The target was a DUF4259 domain-containing protein from Intrasporangiaceae.

Target sequence: MARVRTGPFENDDALDFLDQLEEAEPAERPVRVLRALRRVVGTEEYIDAPVMAEAVAAAAVVAASEDPEAVVGERYLPPWLDSDPLDVDEELEELASQALHRALRPDQNEWWELWEEAAATDDVTEVVSRYLEVFGD

Starting nanobody, numbered sequentially along its chain: QVQLQESGGGLVQAGGSLRLSCAASGTFSINYMAGWYRQAPGKEREFVATIRSNGKTEYADSVKGRFTISRDNAKNTVYLQMNSLKPEDTAVYYCAVDLGGVISFLYWGQGTQVTVSS

A model of the two together, with the target as the first chain:
């Protein structure tokens, strides 16, 4: 059974988050991205899959804002990223990196459990690792 | 154990129509994002259509206006209505579904062959 490698935006929860960003005022987008990232960084609580899916999408938006080549070929690339990329500072970059590292940790992580159920953790690790490379990881 | 089963393919003359079905079974649900991809011999698998849980659809430019993706949640089945078929549409067609609405992927079925003769 062959699988097509999918990006961080090819799911309902990520696309709902991106729709909310597109509909928001451009100045509000960095606040929404930060909020999504902070929900998974620094917590020891169990992380629900929708919360992590939003965080992964938020981190991908940060990576794409910093390096547009990181999203070349991604389906559902938000069209506003071309004209209105986020202004990425060191704090936002560090939070995005930390969120992606948290996404790859299996403990208390429903999102990771779903990838395990799908027997596709190698696939998702490869995708996340490419975004981490943007952040120098 | 078959969890996604495509059907409805076949041989059809150019200009004809086919309706593909993808029945999900086991623990899979098509209540979330679902889609169709295709692969012609010697080519990479390419996107054809998707439908989101909210009903929003997307299509490859090459099929817009000719193909329609739809879903029957009660039957756990995704459909692809293909009209005005062209020889270029010849491929094996695969369906894919999300797991839990949060993981884009995933498992492709075994595929169904569509052959359009000129």
């Amino acid at each position: 059974m062959a699988r097509v490698r999918t990006g961080p935006f090819e799911n309902d929860d990520a696309l709902d988050f991106l729709d909310q960003l597109e509909e928001a005022e451009p100045a509000e987008r960095p606040v929404r991205v930060l909020r999504a990232l902070r929900r998974v960084v620094g917590t020891e609580e169990y992380i629900d899959a929708p919360v992590m899916a939003e965080a992964v999408a938020a981190a991908a938006v940060v990576a794409a804002s910093e390096d547009p080549e990181a999203v070349v070929g991604e389906r559902y690339l938000p069209p506003w990223l071309d004209s209105d990329p986020l202004d990425v500072d060191e704090e936002l970059e560090e939070l995005a990196s930390q969120a992606l590292h948290r996404a790859l940790r299996p403990d208390q992580n429903e999102w990771w459990e779903l990838w395990e159920e799908a027997a596709a953790t190698d696939d998702v690790t490869e995708v996340v690792s490419r975004y981490l490379e943007v952040f120098g990881d | 154990q078959v969890q996604l089963q495509e059907s409805g393919g076949g041989l059809v003359q150019a200009g004809g129509s086919l309706r593909l079905s993808c029945a999900a079974s086991g623990t899979f649900s098509i209540n979330y994002m679902a889609g169709w991809y295709r692969q012609a011999p010697g080519k990479e698998r390419e996107f054809v259509a998707t439908i989101r849980s909210n009903g929003k659809t997307e299509y490859a430019d090459s099929v817009k206006g000719r193909f329609t993706i739809s879903r029957d949640n009660a039957k756990n089945t995704v459909y692809l209505q293909m009209n005005s078929l062209k020889p270029e549409d010849t491929a094996v067609y695969y369906c894919a579904v999300d797991l839990g609405g949060v993981i884009s992927f995933l498992y492709w079925g075994q595929g169904t062959q569509v052959t359009v003769s000129s």

All structures and binding effects described here were computed, not measured.

Trial 1 made the replacements Ser53→Asn/Val102→Phe in the binder. Ser53, in CDR2, had hydrogen-bonded to target Asp12, and Val102, in CDR3, had rested against target Asp13, Ala49, Pro50 and Leu114. Predicted binding went down relative to the starting design. The variant could not be placed reliably, so crowding by the larger side chains was only a possible explanation.

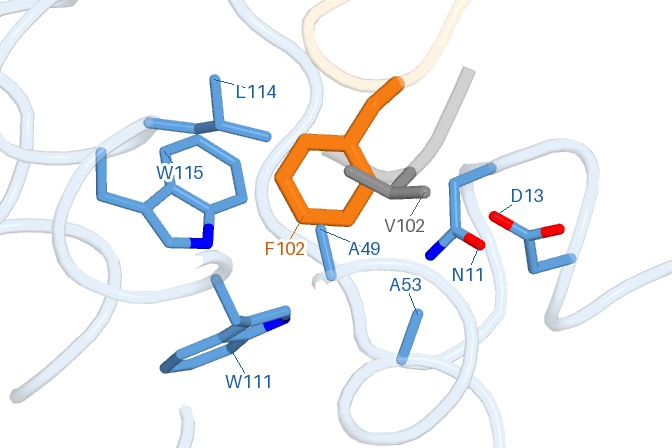
Val102→Phe near target Asp13, Ala49 and Leu114, with the old side chain gray, the new one orange and target residues blue. These views use one predicted model apiece and draw its polar contacts as dashes; a bond that most other predictions lack is treated as absent in the text.

Trial 2 introduced Arg52→Asp/Tyr107→Ile. In CDR2, Arg52 had touched target Leu15 and formed salt bridges with Asp16 and Asp19; in CDR3, Tyr107 had touched target Met1 and Ala118. Set against the starting design, computed affinity came out far behind. No dependable pose emerged, but an aspartate facing those target aspartates would probably have turned attraction into repulsion.

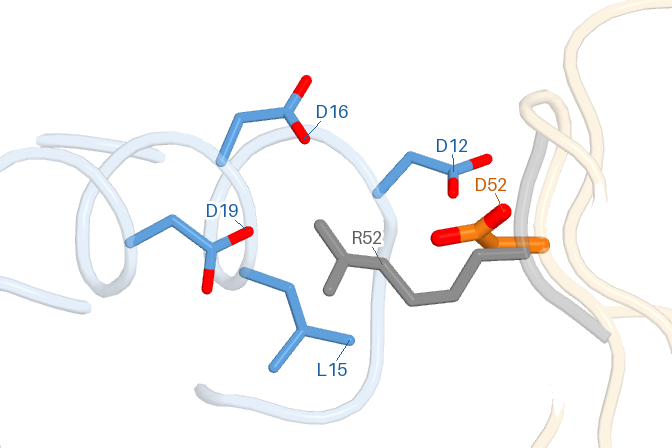
Arg52→Asp, overlaid on the earlier pose, with target Leu15, Asp16 and Asp19.

Trial 3 tested Arg52→Thr/Leu106→Phe, changing the same salt-bridging arginine and a CDR3 leucine that had leaned on target Ala118. The variant was predicted to associate far less readily than the starting design. Its pose was unresolved. Threonine is neutral, so simply losing the salt bridges may have been costly, although the phenylalanine could have contributed.

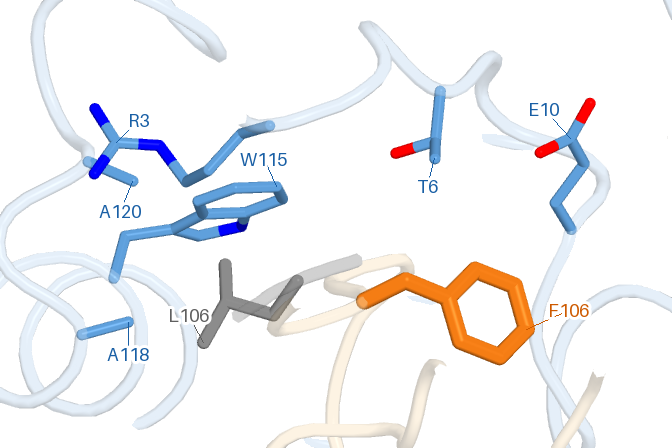
Leu106→Phe, overlaid on the earlier pose, with target Arg3, Trp115 and Ala118.

Trial 4 made Phe105→His/Tyr107→Val in CDR3. Phe105 had only grazed target Ala118, while Tyr107 had contacted both that residue and target Met1. Modelled affinity fell sharply. Without a trustworthy structure, the result merely suggested that one or both of the original aromatic side chains supported the interface or the loop's shape.

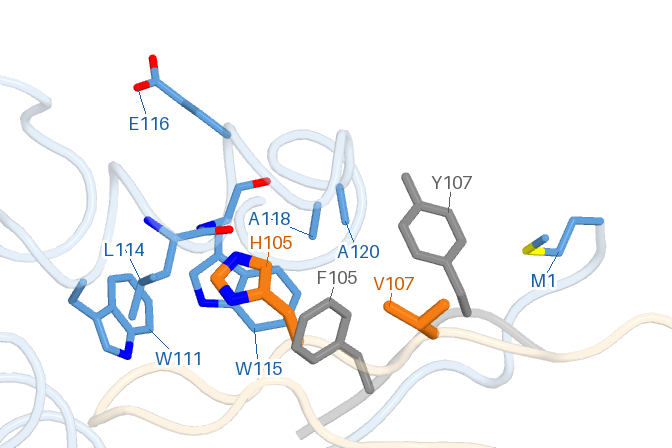
Phe105→His/Tyr107→Val, overlaid on the earlier pose, with target Met1, Trp115 and Ala118.

Trial 5 introduced Val102→Asn/Ser104→Arg. Val102 had occupied the patch around target Ala49, and Ser104, also in CDR3, had lain against target Glu10 and Asn11, hydrogen-bonding to the Glu10 backbone. Predicted affinity was compromised, and the starting design remained the best so far. The new contacts were uncertain; arginine may have been too long for the serine's place.

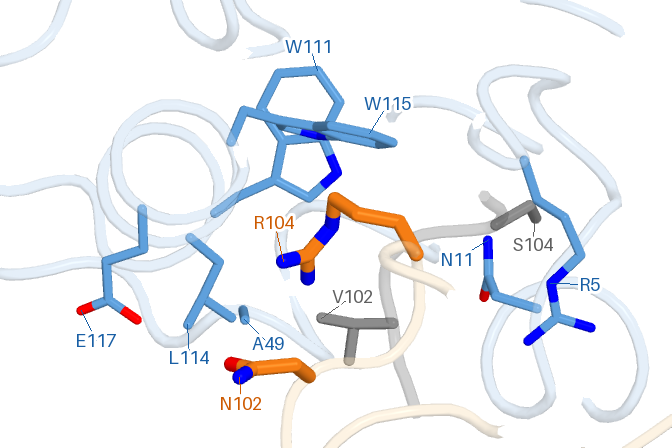
Val102→Asn/Ser104→Arg with target Arg5, Asn11, Ala49 and Trp115.

Trial 6 combined Tyr32→Lys/Arg52→Met. Tyr32, in CDR1, had scarcely reached target Asp12, whereas Arg52 had paired with target Asp16 and Asp19. Computed binding was far down on the starting design. No reliable pose was found. Methionine keeps much of arginine's length without its charge, again suggesting that the charge mattered.

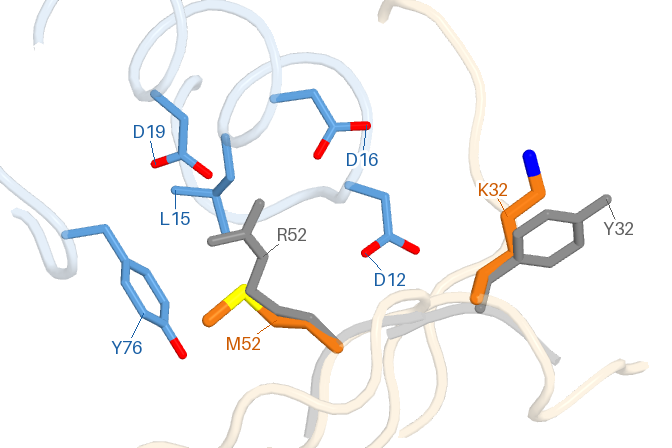
Tyr32→Lys/Arg52→Met, overlaid on the earlier pose, with target Asp12, Asp16 and Asp19.

Trial 7 tested Glu58→Asp/Gly100→Trp. Glu58, in CDR2, had lain against target Tyr76, and Gly100, in CDR3, had made no lasting contact. The variant's predicted affinity came out ahead, making it the best design so far. Asp58 kept the Tyr76 contact and formed a salt bridge with target Arg75, Trp100 reached target Leu114, and binder Ser104 gained a hydrogen bond to the target's Arg5 backbone. Either the charge pairing or the added nonpolar contact could have explained the gain.

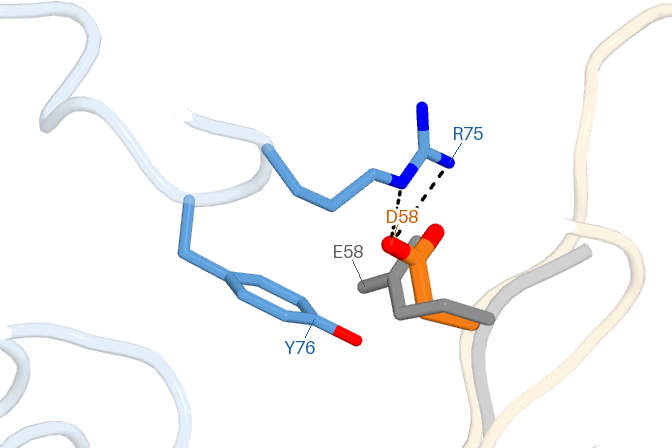
Glu58→Asp with target Arg75 and Tyr76.

Trial 8 made Lys56→Met/Ser104→Asn. Lys56, in CDR2, had formed a salt bridge with target Asp19, and Ser104 had engaged target Arg5. This variant was expected to associate less readily than the best design so far. Met56 had no steady partner, and binder Asp58 left target Tyr76, though Asn104 hydrogen-bonded to target Asn11 and the Gly7 backbone. Those new bonds perhaps failed to offset the lost salt bridge.

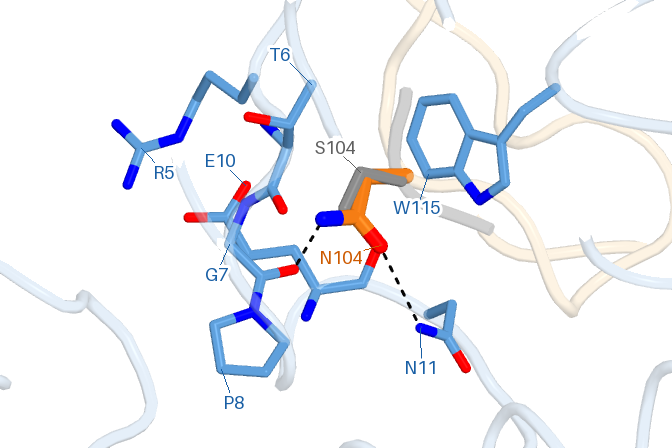
Ser104→Asn with target Arg5, Gly7, Glu10 and Asn11.

Trial 9 introduced Asp98→Asn/Ile103→Leu in CDR3. Asp98 had brushed target Asn11, and Ile103 had sat against target Leu114 and Trp115. Modelled affinity was roughly preserved, and the pair was not adopted. Leu103 kept the same partners, suggesting that this patch accepted a similar hydrophobic side chain. Asn98 hydrogen-bonded to the target's Glu10 backbone, while binder Ser104 lost hold of target Arg5, possibly an even exchange.

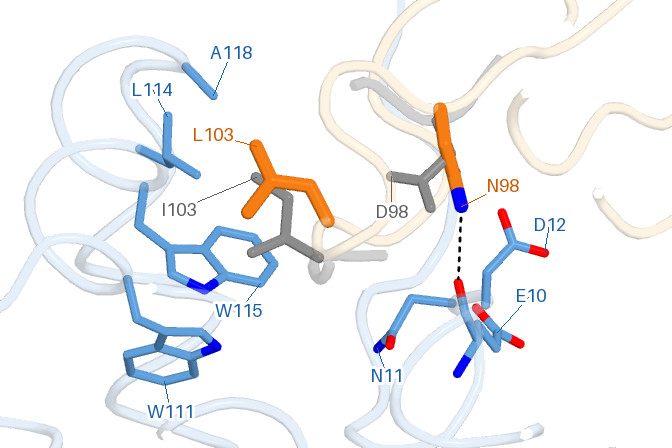
Asp98→Asn/Ile103→Leu with target Glu10, Asn11, Leu114 and Trp115.

Trial 10 combined Leu99→Arg/Val102→Thr in CDR3. Leu99 had lacked a stable contact, and Val102 had touched target Asp13, Ala49 and Pro50. The replacements improved predicted affinity and were carried forward. Arg99 formed a salt bridge with target Glu117, while Thr102 retained only Ala49. The new charge pair may have helped, as may a more polar side chain near target Asp13.

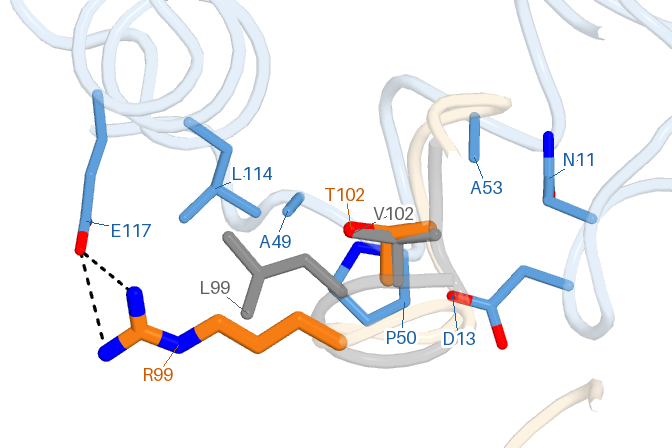
Leu99→Arg/Val102→Thr with target Asp13, Ala49 and Glu117.

Trial 11 tested Arg52→Tyr/Ser53→Leu. Arg52 had bridged to target Asp16 and Asp19, and Ser53 had hydrogen-bonded to target Asp12 through both backbone and side chain. Computed binding dropped far below that of the best design so far. The complex could not be modelled with confidence, but losing both the positive charge and the small hydroxyl side chain probably left this acidic helix poorly matched.

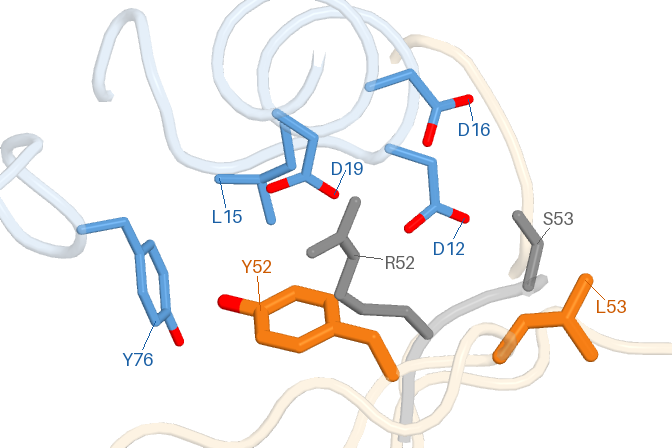
Arg52→Tyr/Ser53→Leu with target Asp12, Leu15, Asp16 and Asp19.

Trial 12 made Thr102→Asn/Ile103→Asp. Thr102 had touched target Ala49, and Ile103 had nestled against target Trp111, Leu114 and Trp115. Predicted affinity came out far behind the best design so far. Asn102 held no steady contact, Asp103 only grazed target Asn11 and Asp13, and binder Gly101 lost its backbone hydrogen bond to Asp13. Burying a carboxylate among nonpolar groups is costly, which likely unsettled the loop.

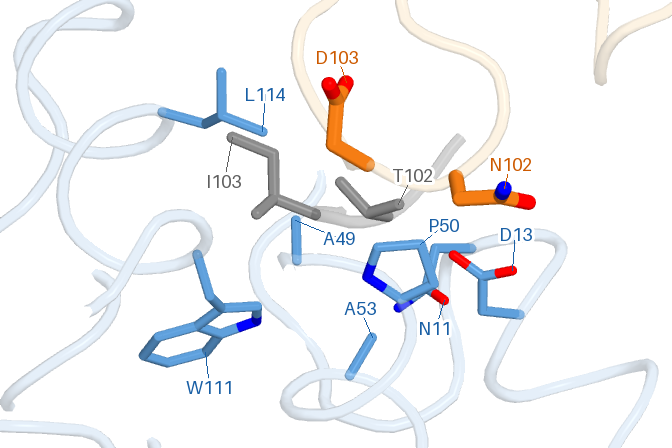
Thr102→Asn/Ile103→Asp with target Asp13, Ala49, Trp111 and Leu114.

Trial 13 introduced Tyr32→Gln/Ser104→Thr. Tyr32 had skimmed target Asp12; Ser104, in the current model, had hydrogen-bonded to target Asn11 and the backbones of Gly7 and Glu10. The variant was predicted to associate far less readily than the best design so far. Gln32 remained peripheral, while Thr104 touched target Thr6 and Trp115 and kept only the Gly7 bond. Threonine's extra methyl group may have disturbed a close polar fit.

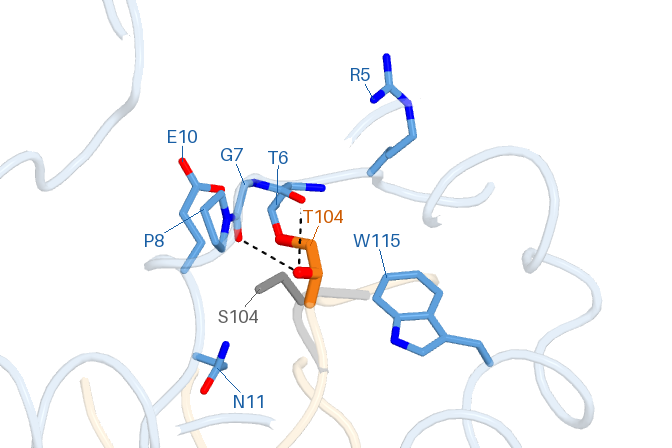
Ser104→Thr with target Thr6, Gly7, Glu10, Asn11 and Trp115.

Trial 14 combined Tyr32→His/Gly101→Ser. Tyr32 had been at the edge of target Asp12, and Gly101, in CDR3, had bonded backbone to backbone with target Asp12 and Asp13. Computed affinity was about unchanged, and neither replacement was kept. Ser101 preserved those bonds and added a side-chain bond to Asp13, while His32 stayed marginal. Tolerance at position 32 hinted that Thr104 had been the greater problem in trial 13.

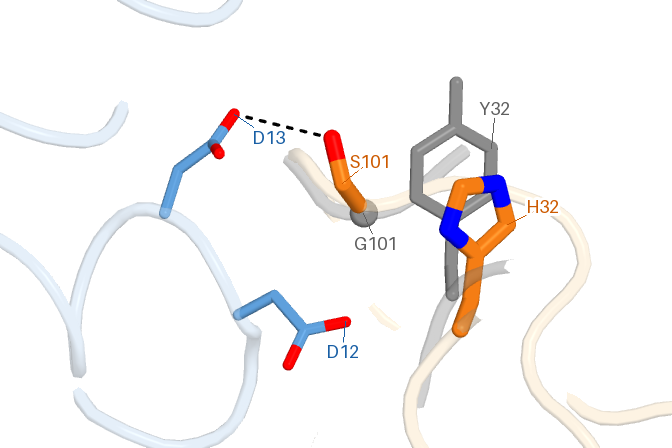
Tyr32→His/Gly101→Ser with target Asp12 and Asp13.

Trial 15 tested Phe28→Ile/Trp100→Thr. Phe28, in CDR1, had made no persistent contact, whereas Trp100 had covered target Leu114, Glu117 and Ala118. Modelled affinity improved, giving a new best design so far. Ile28 stayed off the target, Thr100 only brushed Leu114, and binder Arg99 lost its salt bridge. However, binder Asp98 gained one with target Arg5, and binder Arg52 and Thr102 gained hydrogen bonds to target Leu15 and Asn11, respectively. Removing the bulky ring may have let CDR3 settle differently.

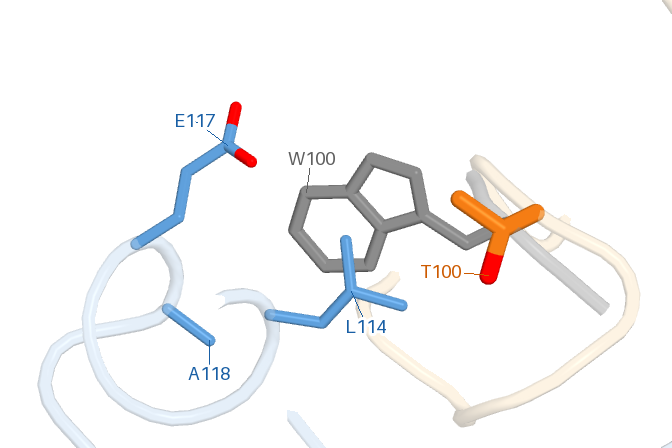
Trp100→Thr with target Leu114, Glu117 and Ala118.

Trial 16 made Thr102→Val/Leu106→Ala. Thr102 had touched target Ala49 and Pro50 and bonded through its backbone to Asn11. Leu106 had paired with the backbone of target Arg3 and lain against Arg5. Predicted binding went down steeply. Val102 reached more nonpolar residues, including target Trp111 and Leu114, but lost the Asn11 bond. Ala106 only grazed target Val4, and binder Asp98 lost its salt bridge to Arg5. A looser hold on the target's N-terminal segment plausibly outweighed the extra packing.

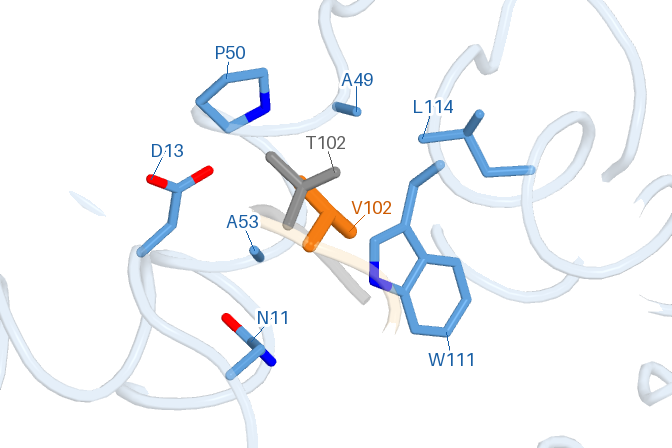
Thr102→Val with target Asn11, Ala49, Ala53, Trp111 and Leu114.

Trial 17 introduced Tyr59→Leu/Thr102→Ser. Tyr59, in CDR2, had hardly touched target Arg75, and Thr102 had engaged target Asn11, Ala49 and Pro50. Computed affinity came out ahead of the best design so far, and both replacements were retained. Ser102 kept the Asn11 and Ala49 contacts and hydrogen-bonded to target Asp13, while binder Ile103 gained contact with target Trp111. Leu59 had no steady partner, so serine seemed the likelier contributor, though it was not tested alone.

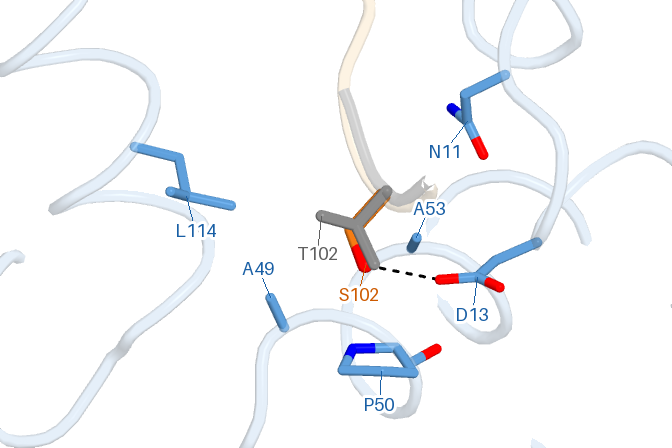
Thr102→Ser with target Asn11, Asp13 and Ala49.

Trial 18 combined Ser102→Gly/Phe105→Gly. Ser102 had held target Asn11, Asp13 and Ala49, and Phe105 had by now settled against target Arg3, Glu117 and Ala118. The variant was expected to associate far less readily than the best design so far. Both glycines made only glancing contacts, and binder Gly101 lost its backbone bonds to target Asp12 and Asp13. Removing the side chains probably cost direct interactions and made the loop more flexible.

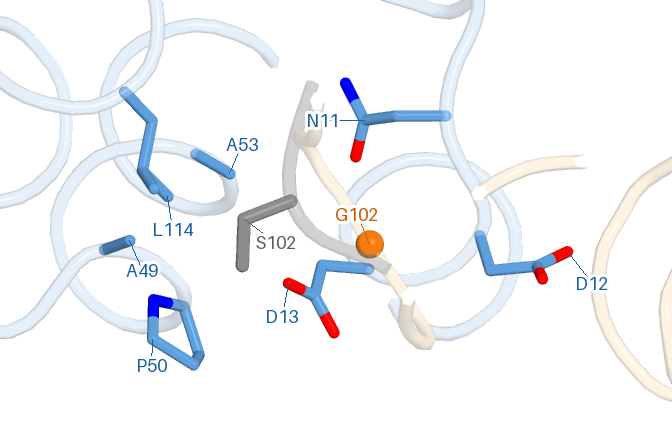
Ser102→Gly with target Asn11, Asp12, Asp13 and Ala49.

The best design overall came from trial 17 and carried Phe28→Ile/Glu58→Asp/Tyr59→Leu/Leu99→Arg/Gly100→Thr/Val102→Ser. It was predicted to bind far better than the starting design, and its interface was modelled with confidence.

Final sequence: QVQLQESGGGLVQAGGSLRLSCAASGTISINYMAGWYRQAPGKEREFVATIRSNGKTDLADSVKGRFTISRDNAKNTVYLQMNSLKPEDTAVYYCAVDRTGSISFLYWGQGTQVTVSS

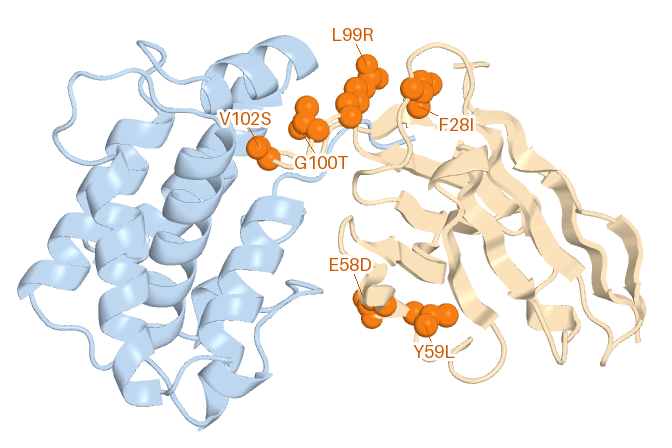
The final complex, with the target pale blue, the binder pale orange and side chains that differ from the start as orange spheres.

Because replacements always came in pairs, the preferences of single positions remained inferences. Opposite the target's acidic helix, the predictions favored positive charge and small hydrogen-bond donors: binder Arg52 for target Asp16 and Asp19, Lys56 for Asp19, and Ser53 for Asp12. Nearby, binder Phe47, Thr50 and Asp58 met the target's Arg75 and Tyr76.

In CDR3, the predictions favored glycine or serine at 101 for backbone pairing, a small hydroxyl side chain at 102, and isoleucine or leucine at 103 against the hydrophobic patch around target Leu114 and Trp115. Binder Asp98, Ser104, Phe105 and Leu106 held the target's Arg3 and Arg5 through charge pairing, hydrogen bonds and packing. Positions 99 and 100 gave no simple rule, since predicted affinity improved even as their contacts receded.

The predictions disfavored variants that removed the charge at 52 or 56, enlarged Ser53 or Ser104, put phenylalanine, asparagine or glycine at 102, placed an acid at 103, or shrank the large side chains at 105 to 107.